# Sequence changes in a minibinder against a carrier domain

The target is the carrier domain-containing protein from *Nocardia arthritidis*.

Target sequence: MVLMNTENVSAESIADNLEARVRRIGQIDANEIEFNRSVHLFEMGYLDSMGAVRLIEFIEGTYCLKLSEEQLNDSTFRSINGMARIVANILSQRNVA

Starting minibinder sequence: SAEQVRRFLAFHARKVAELEAVFARRFAALAGASEEARARLREHAERMFRVVRDIMINAFREHPDYGDRFEERQARVRGRERGGERER

This is the structural model for those sequences.
Amino acid sequence: MVLMNTENVSAESIADNLEARVRRIGQIDANEIEFNRSVHLFEMGYLDSMGAVRLIEFIEGTYCLKLSEEQLNDSTFRSINGMARIVANILSQRNVA
Amino acid sequence: SAEQVRRFLAFHARKVAELEAVFARRFAALAGASEEARARLREHAERMFRVVRDIMINAFREHPDYGDRFEERQARVRGRERGGERER
Repeated sequence: MVLMNTENVSAESIADNLEARVRRIGQIDANEIEFNRSVHLFEMGYLDSMGAVRLIEFIEGTYCLKLSEEQLNDSTFRSINGMARIVANILSQRNVA
Repeated sequence: SAEQVRRFLAFHARKVAELEAVFARRFAALAGASEEARARLREHAERMFRVVRDIMINAFREHPDYGDRFEERQARVRGRERGGERER
């Protein structure tokens, strides 16, 4: 499902989508209580390179955008909250009224 | 340490090989597609390999046991699936 709209998509709704996808990719269930939206997904061992590719492809496909190399290298593009903020900023710039 | 570096390099090489296999399958699926579609996939693949390299190197630099942590967790996840699968 890919949504194309001119409305601002909130960082929280993006984080909801990313968390659901990350939990699927990393097979992260409720028993993994250390997991949250602020943890570094790679350093904590939740995702590997394939996980990163799948997540990036999910983001770009879901929101119809292409992350720049600057955004992909951003130190905050390593947690769900950081990724959601970056994506929300991109989408807000599309919504020119 | 030298041992940590060796383990990381082996882990990294395996993950790069897995990614190479994925993109090889995708390129094969585009054999009859336009040159533009194949070029877009090539550009995307190159971008993804750069991202993966940077992510894994940075994760290793911050936590030299990153590969071990991922592998240990994957073993726990596989044990969870194997147990559940057999009991269903």

Structures and outcomes alike are computed by a structural model; they are likely, but no measurement has verified them.

## 1. Positions 52 and 70

The first variant has two changes to the starting design, which serves as the working design: isoleucine in place of Val52 and glutamate in place of Phe70. Val52, on the binder's second helix, packs against the target's Ser49. Phe70, on the third, lies against the target's Gly45, Tyr46, Leu47 and Asp48. By the model, the variant is far less likely to bind, and the working design stands. Ile52 gains contact with Met50 and Val53, but Glu70 keeps only a slight touch on Gly45. The likelier culprit is Glu70, which swaps a greasy ring for a negative charge near Asp48, though the changes came together.

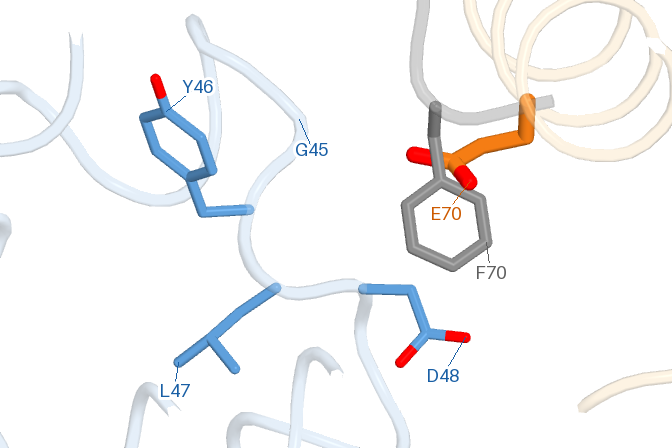
Close-up of glutamate in place of the binder's Phe70, with the old side chain in gray, the new one in orange and the target's Gly45, Tyr46, Leu47 and Asp48 in blue. Here and below, any dashes link polar atoms that lie close in one sampled model; only those that persist from model to model count as bonds in the text.

## 2. Positions 55 and 73

Here phenylalanine replaces Ile55 on helix 2, and lysine replaces Arg73 on helix 3. Ile55 packs against the target's Phe42. Arg73 hydrogen-bonds to the backbone of Gly26 and Gln27, pairs with Glu32 and rests on Tyr46. The pair is predicted to impair binding and is dropped. Phe55 reaches Phe42, Ala52 and Arg78; Lys73 pairs with Glu32 and Glu34 but loses the backbone hydrogen bonds. These contacts do not settle the cause, nor which change bears the blame.

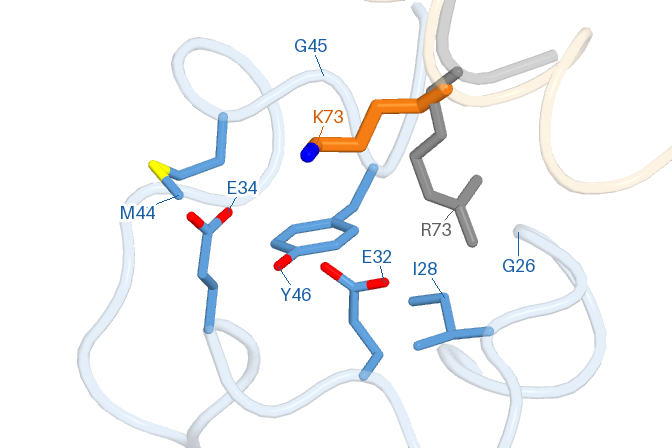
Close-up of lysine in place of the binder's Arg73, with the target's Gly26, Ile28, Glu32, Glu34, Met44, Gly45 and Tyr46.

## 3. Position 26

This variant carries a single change, glutamine in place of Arg26. On the first helix, Arg26 forms a salt bridge with the target's Glu57. The predicted effect is negative, so the arginine stays. Gln26 makes no lasting contact with the target. Glutamine is polar but uncharged, so the loss probably reflects the missing attraction to Glu57.

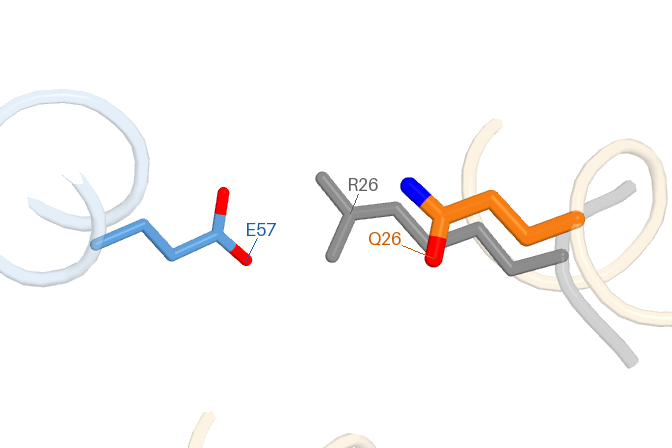
Close-up of glutamine in place of the binder's Arg26, with the target's Glu57.

## 4. Position 15

Arginine in place of Lys15 tests one positive charge against another. Lys15, near the start of the interface on helix 1, packs against the target's Asp48 and forms a salt bridge with it. The change is predicted to be harmless, but brings no gain and is not adopted. Arg15 keeps the salt bridge, which may be why little changes: the charge facing Asp48 is the same.

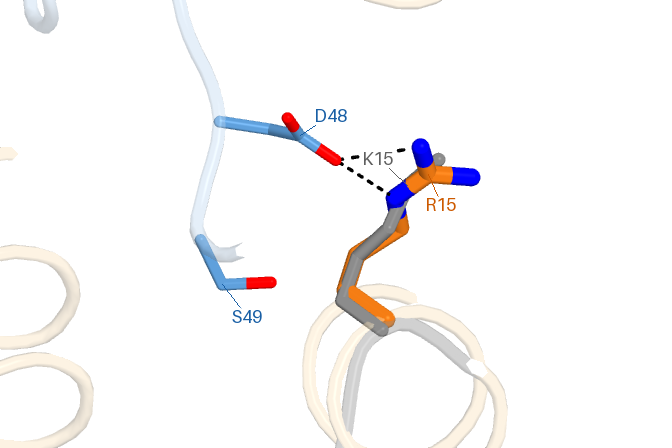
Close-up of arginine in place of the binder's Lys15, with the target's Asp48 and Ser49.

## 5. Positions 59 and 63

Two changes fall near the end of helix 2: arginine in place of Ala59 and phenylalanine in place of His63, which sits in the loop that follows. Ala59 just grazes the target's Phe42, while His63 packs against Glu43 and hydrogen-bonds to it. Together the changes are predicted to improve binding, and both enter the working design. Arg59 now lies against His40 and Phe42, and Phe63 against His40, Phe42 and Glu43. Larger side chains covering Phe42 may explain the gain, but the two shares cannot be separated. Nearby, the binder's Glu62 also gains a salt bridge with the target's Arg78.

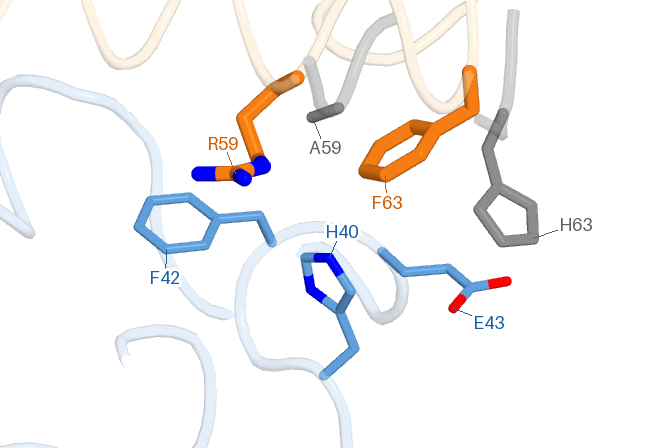
Close-up of phenylalanine in place of the binder's His63 and arginine in place of Ala59, with the target's His40, Phe42 and Glu43.

## 6. Position 56

Aspartate in place of Met56 puts a short, charged side chain on helix 2 where a long, greasy one packs against the target's Ser49. This change is computed to be favorable, and Asp56 joins Arg59 and Phe63 in the working design. It hydrogen-bonds to Ser49. A polar partner probably suits the serine hydroxyl better than methionine does, and since this is the only change, the predicted gain belongs to it.

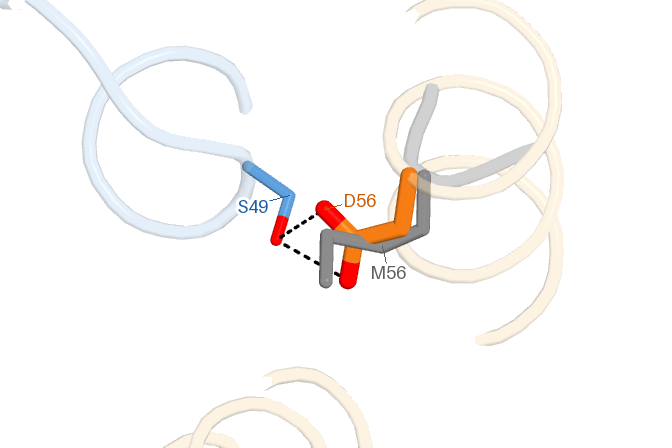
Close-up of aspartate in place of the binder's Met56, with the target's Ser49.

## 7. Position 19

Asparagine in place of Leu19 makes a greasy position on helix 1 polar. In the working design, Leu19 packs against the target's Met50. The model sees almost no difference, and the leucine is kept. Asn19 still packs against Met50, so the similar size of the two side chains may matter more here than their polarity.

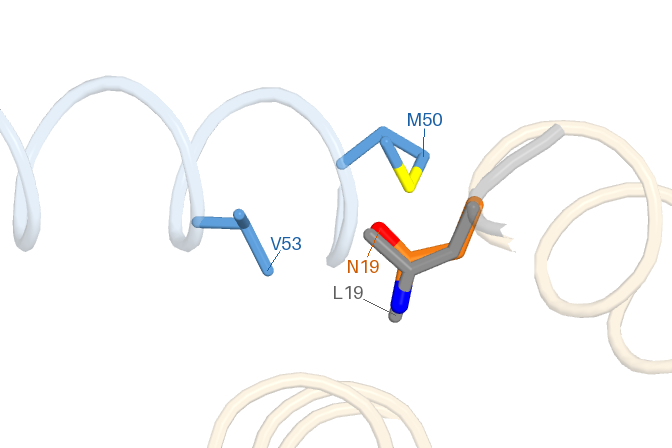
Close-up of asparagine in place of the binder's Leu19, with the target's Met50 and Val53.

## 8. Positions 52 and 80

The next variant combines leucine in place of Val52 with isoleucine in place of Arg80. Val52 packs against the target's Ser49; Arg80, far along helix 3, forms salt bridges with Asp29 and Glu32. The combination is predicted to be about neutral and is set aside. Leu52 extends to Met50 and Val53, whereas Ile80 has no steady contact. Arg80's charge pairs may add little, or the larger leucine may offset their loss.

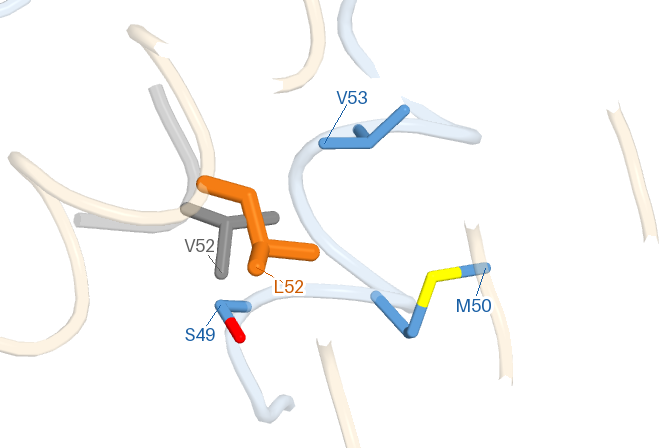
Close-up of leucine in place of the binder's Val52, with the target's Ser49, Met50 and Val53.

## 9. Positions 63 and 69

Arginine in place of Phe63 is paired with lysine in place of Arg69. Phe63 covers the target's His40, Phe42 and Glu43. Arg69, on helix 3, forms a salt bridge with Glu43 and hydrogen-bonds to its backbone. Binding is computed to be about as likely as before, and neither change is retained. Arg63 packs only on Glu43, and Lys69 grazes Glu43 and Gly45. A positive charge beside Glu43 may make up for the lost ring, though the pairing hides each effect.

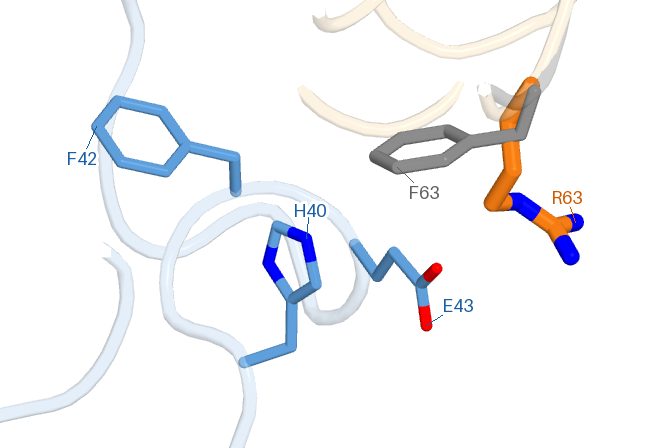
Close-up of arginine in place of the binder's Phe63, with the target's His40, Phe42 and Glu43.

## 10. Position 73

Glutamine in place of Arg73 removes a charge from helix 3. Arg73 pairs with the target's Glu32, hydrogen-bonds to the backbone of Gly26 and Gln27, and packs against Tyr46. The predicted effect is negligible, and the arginine remains. Gln73 hydrogen-bonds to Glu32 and packs on Gly45 and Tyr46. These polar and packing contacts may suffice without a full charge.

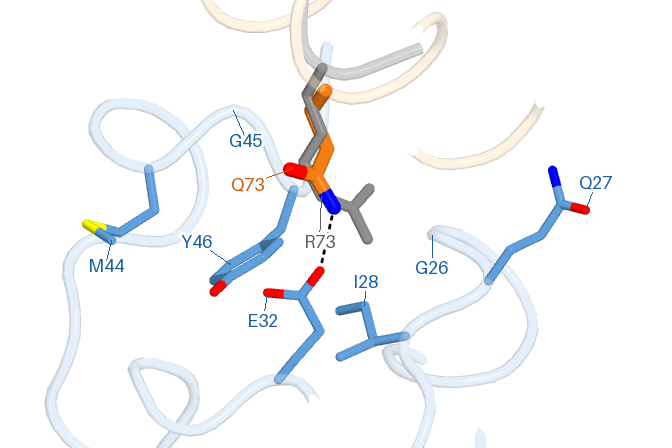
Close-up of glutamine in place of the binder's Arg73, with the target's Gly26, Gln27, Ile28, Glu32, Met44, Gly45 and Tyr46.

## 11. Position 70

Isoleucine in place of Phe70 trades a ring for a smaller, branched side chain. Phe70 now packs against the target's Leu47 and Asp48. The change is predicted to be harmless, without being an improvement, and the working design is unchanged. Ile70 touches Gly45 and Asp48. Its greasy character is preserved, which probably matters more than the ring.

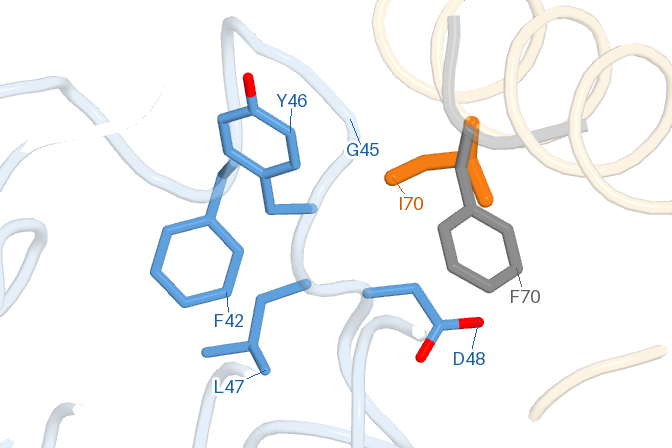
Close-up of isoleucine in place of the binder's Phe70, with the target's Phe42, Gly45, Tyr46, Leu47 and Asp48.

## 12. Positions 55 and 80

Tyrosine replaces Ile55, and lysine replaces Arg80. Ile55 packs against the target's Phe42, Ser49 and Ala52; Arg80 pairs with Asp29 and Glu32. By the model, this variant is neither more nor less likely to bind, and it goes no further. Tyr55 packs on Phe42, Ala52 and Leu72 and hydrogen-bonds to the backbone of Leu72, while Lys80 keeps the pairing with Asp29. Most of the original chemistry survives, which fits the flat result.

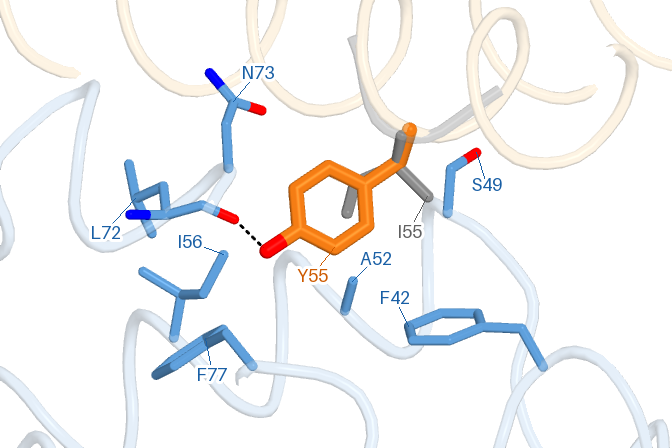
Close-up of tyrosine in place of the binder's Ile55, with the target's Phe42, Ser49, Ala52, Ile56, Leu72, Asn73 and Phe77.

## 13. Position 70 again

Tyrosine in place of Phe70 adds a hydroxyl to the ring that packs against the target's Leu47 and Asp48. The model computes no real change, and the phenylalanine is kept. Tyr70 packs against the same two residues, so the hydroxyl appears to be tolerated but not rewarded.

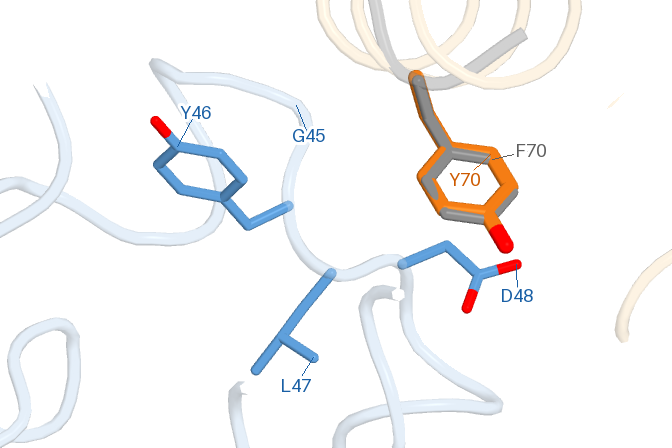
Close-up of tyrosine in place of the binder's Phe70, with the target's Gly45, Tyr46, Leu47 and Asp48.

## 14. Positions 47 and 80

Lysine in place of Arg47 joins glycine in place of Arg80. Arg47, on helix 2, forms a salt bridge with the target's Glu60, hydrogen-bonds to the backbone of Leu67 and lies close to the like-charged Lys66. Arg80 pairs with Asp29 and Glu32. Together the changes are predicted to be harmless, but they are not taken up. Lys47 retains the salt bridge and the backbone hydrogen bond; Gly80 makes no steady contact. Keeping a positive charge opposite Glu60 is a likely reason for the tolerance.

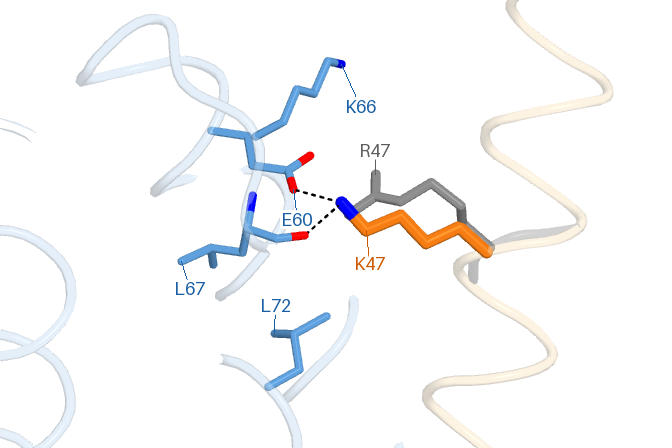
Close-up of lysine in place of the binder's Arg47, with the target's Glu60, Lys66, Leu67 and Leu72.

## 15. Positions 52 and 66

Glutamine stands in place of Val52, and valine in place of Tyr66. Val52 packs on the target's Ser49. Tyr66, on helix 3, packs on Phe42 and Asp48 and hydrogen-bonds to the backbone of Ser49. The predicted effect is close to nil, so both originals stay. Gln52 hydrogen-bonds to Ser49, and Val66 still packs on Phe42. The new polar contact may offset what the smaller valine gives up.

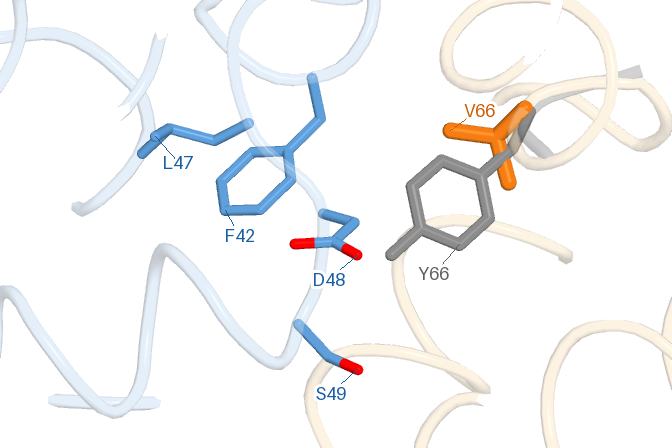
Close-up of valine in place of the binder's Tyr66, with the target's Phe42, Leu47, Asp48 and Ser49.

## 16. Positions 47 and 52

Leucine in place of Arg47 comes with histidine in place of Val52. Arg47 holds its salt bridge with the target's Glu60 and its hydrogen bond to the backbone of Leu67; Val52 packs on Ser49. The variant is less likely to bind, by the model, and is rejected. Leu47 packs only on Glu69, while His52 packs on Ser49 and hydrogen-bonds to it. Losing the charge opposite Glu60 is the more probable cause, but histidine's part is not isolated.

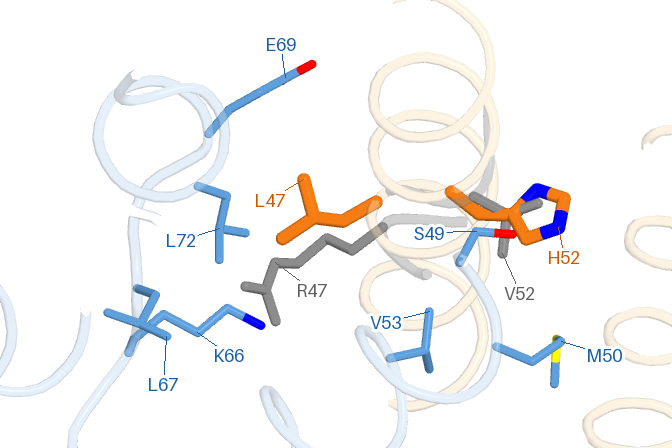
Close-up of leucine in place of the binder's Arg47 and histidine in place of Val52, with the target's Ser49, Met50, Val53, Lys66, Leu67, Glu69 and Leu72.

## 17. Positions 44 and 81

Tyrosine in place of His44 is combined with leucine in place of Glu81. His44, on helix 2, packs against the target's Glu57 and hydrogen-bonds to it; Glu81, late in helix 3, only brushes Gln27. The pair is computed to be neutral and is not carried forward. Tyr44 makes both of histidine's contacts, and Leu81 makes none that last. Both rings at position 44 can hydrogen-bond, which may explain the tie.

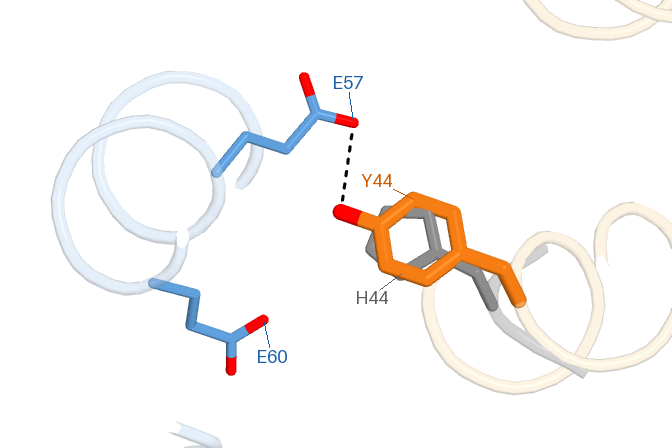
Close-up of tyrosine in place of the binder's His44, with the target's Glu57 and Glu60.

## 18. Positions 59 and 82

Asparagine replaces Arg59, and histidine replaces Arg82. Arg59 packs against the target's Phe42, whereas Arg82 has no steady contact. No meaningful effect is predicted, and the working design holds. Asn59 still packs against Phe42, and His82 is as detached as its predecessor. The shared contact with Phe42 may be what counts at position 59, rather than arginine's charge.

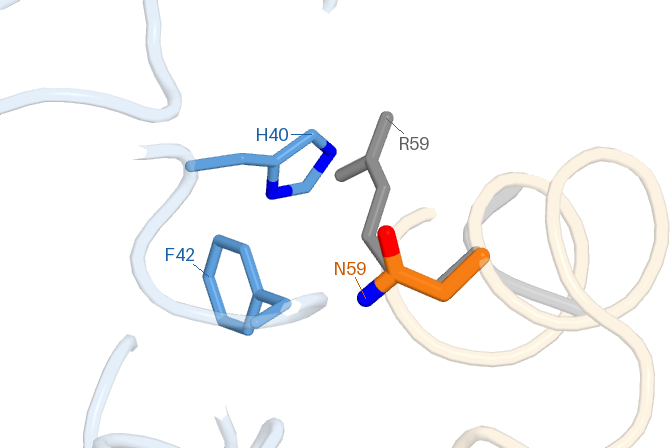
Close-up of asparagine in place of the binder's Arg59, with the target's His40 and Phe42.

## 19. Position 51

Isoleucine in place of Val51 slightly enlarges a greasy side chain on helix 2, where valine packs against the target's Ile56. The change is predicted to be harmless but not helpful, and valine is retained. Ile51 touches Leu72 as well as Ile56. The extra contact earns no predicted gain, perhaps because valine already fills this spot adequately.

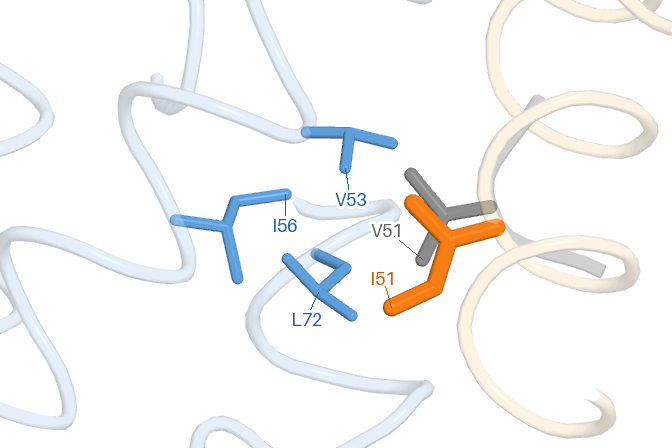
Close-up of isoleucine in place of the binder's Val51, with the target's Val53, Ile56 and Leu72.

## The final design

The best design overall is the one with Arg59, Phe63 and Asp56. By the model, it is far more likely to bind than the starting design, and its predicted interface is confident.

Final minibinder sequence: SAEQVRRFLAFHARKVAELEAVFARRFAALAGASEEARARLREHAERMFRVVRDIDINRFREFPDYGDRFEERQARVRGRERGGERER

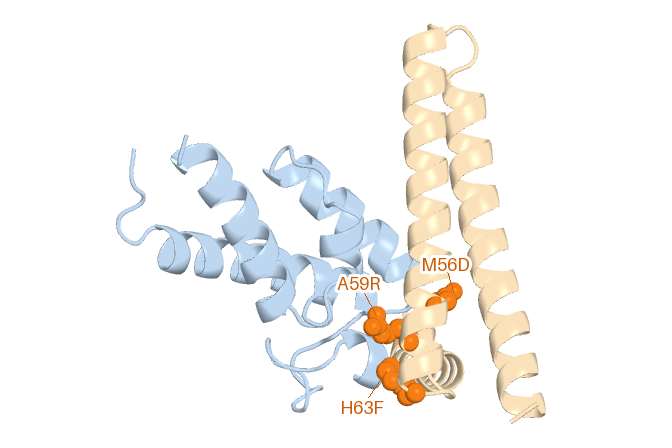
The whole final complex, with the target in pale blue, the binder in pale orange and the side chains that differ from the start as orange spheres.

## What this target wants from a binder

The predictions favor positive charges on the binder opposite the target's acidic residues. Position 26 needs its arginine to meet Glu57, since glutamine alone is unfavorable. Position 47 should face Glu60 with arginine or lysine; leucine there coincides with a loss, though alongside histidine at position 52. At position 15, either lysine or arginine serves Asp48.

Position 70 calls for a greasy or aromatic side chain near Leu47 and Asp48. Phenylalanine, tyrosine and isoleucine perform alike, whereas glutamate is best avoided, with the caveat that it was tried only in a pair. Around Phe42, Arg59 and Phe63 are favored together, but their separate worth is unknown. Beside Ser49, aspartate at position 56 is the clearest single gain.

Other positions are forgiving. Positions 19, 44 and 51 accept the substitutions tried, and position 52 accepts leucine or glutamine. Position 80 appears to tolerate even the loss of its charge, although always in company with another change. Position 73 accepts glutamine; lysine's effect there remains tangled with that of phenylalanine at position 55. More contacts alone do not guarantee a better prediction.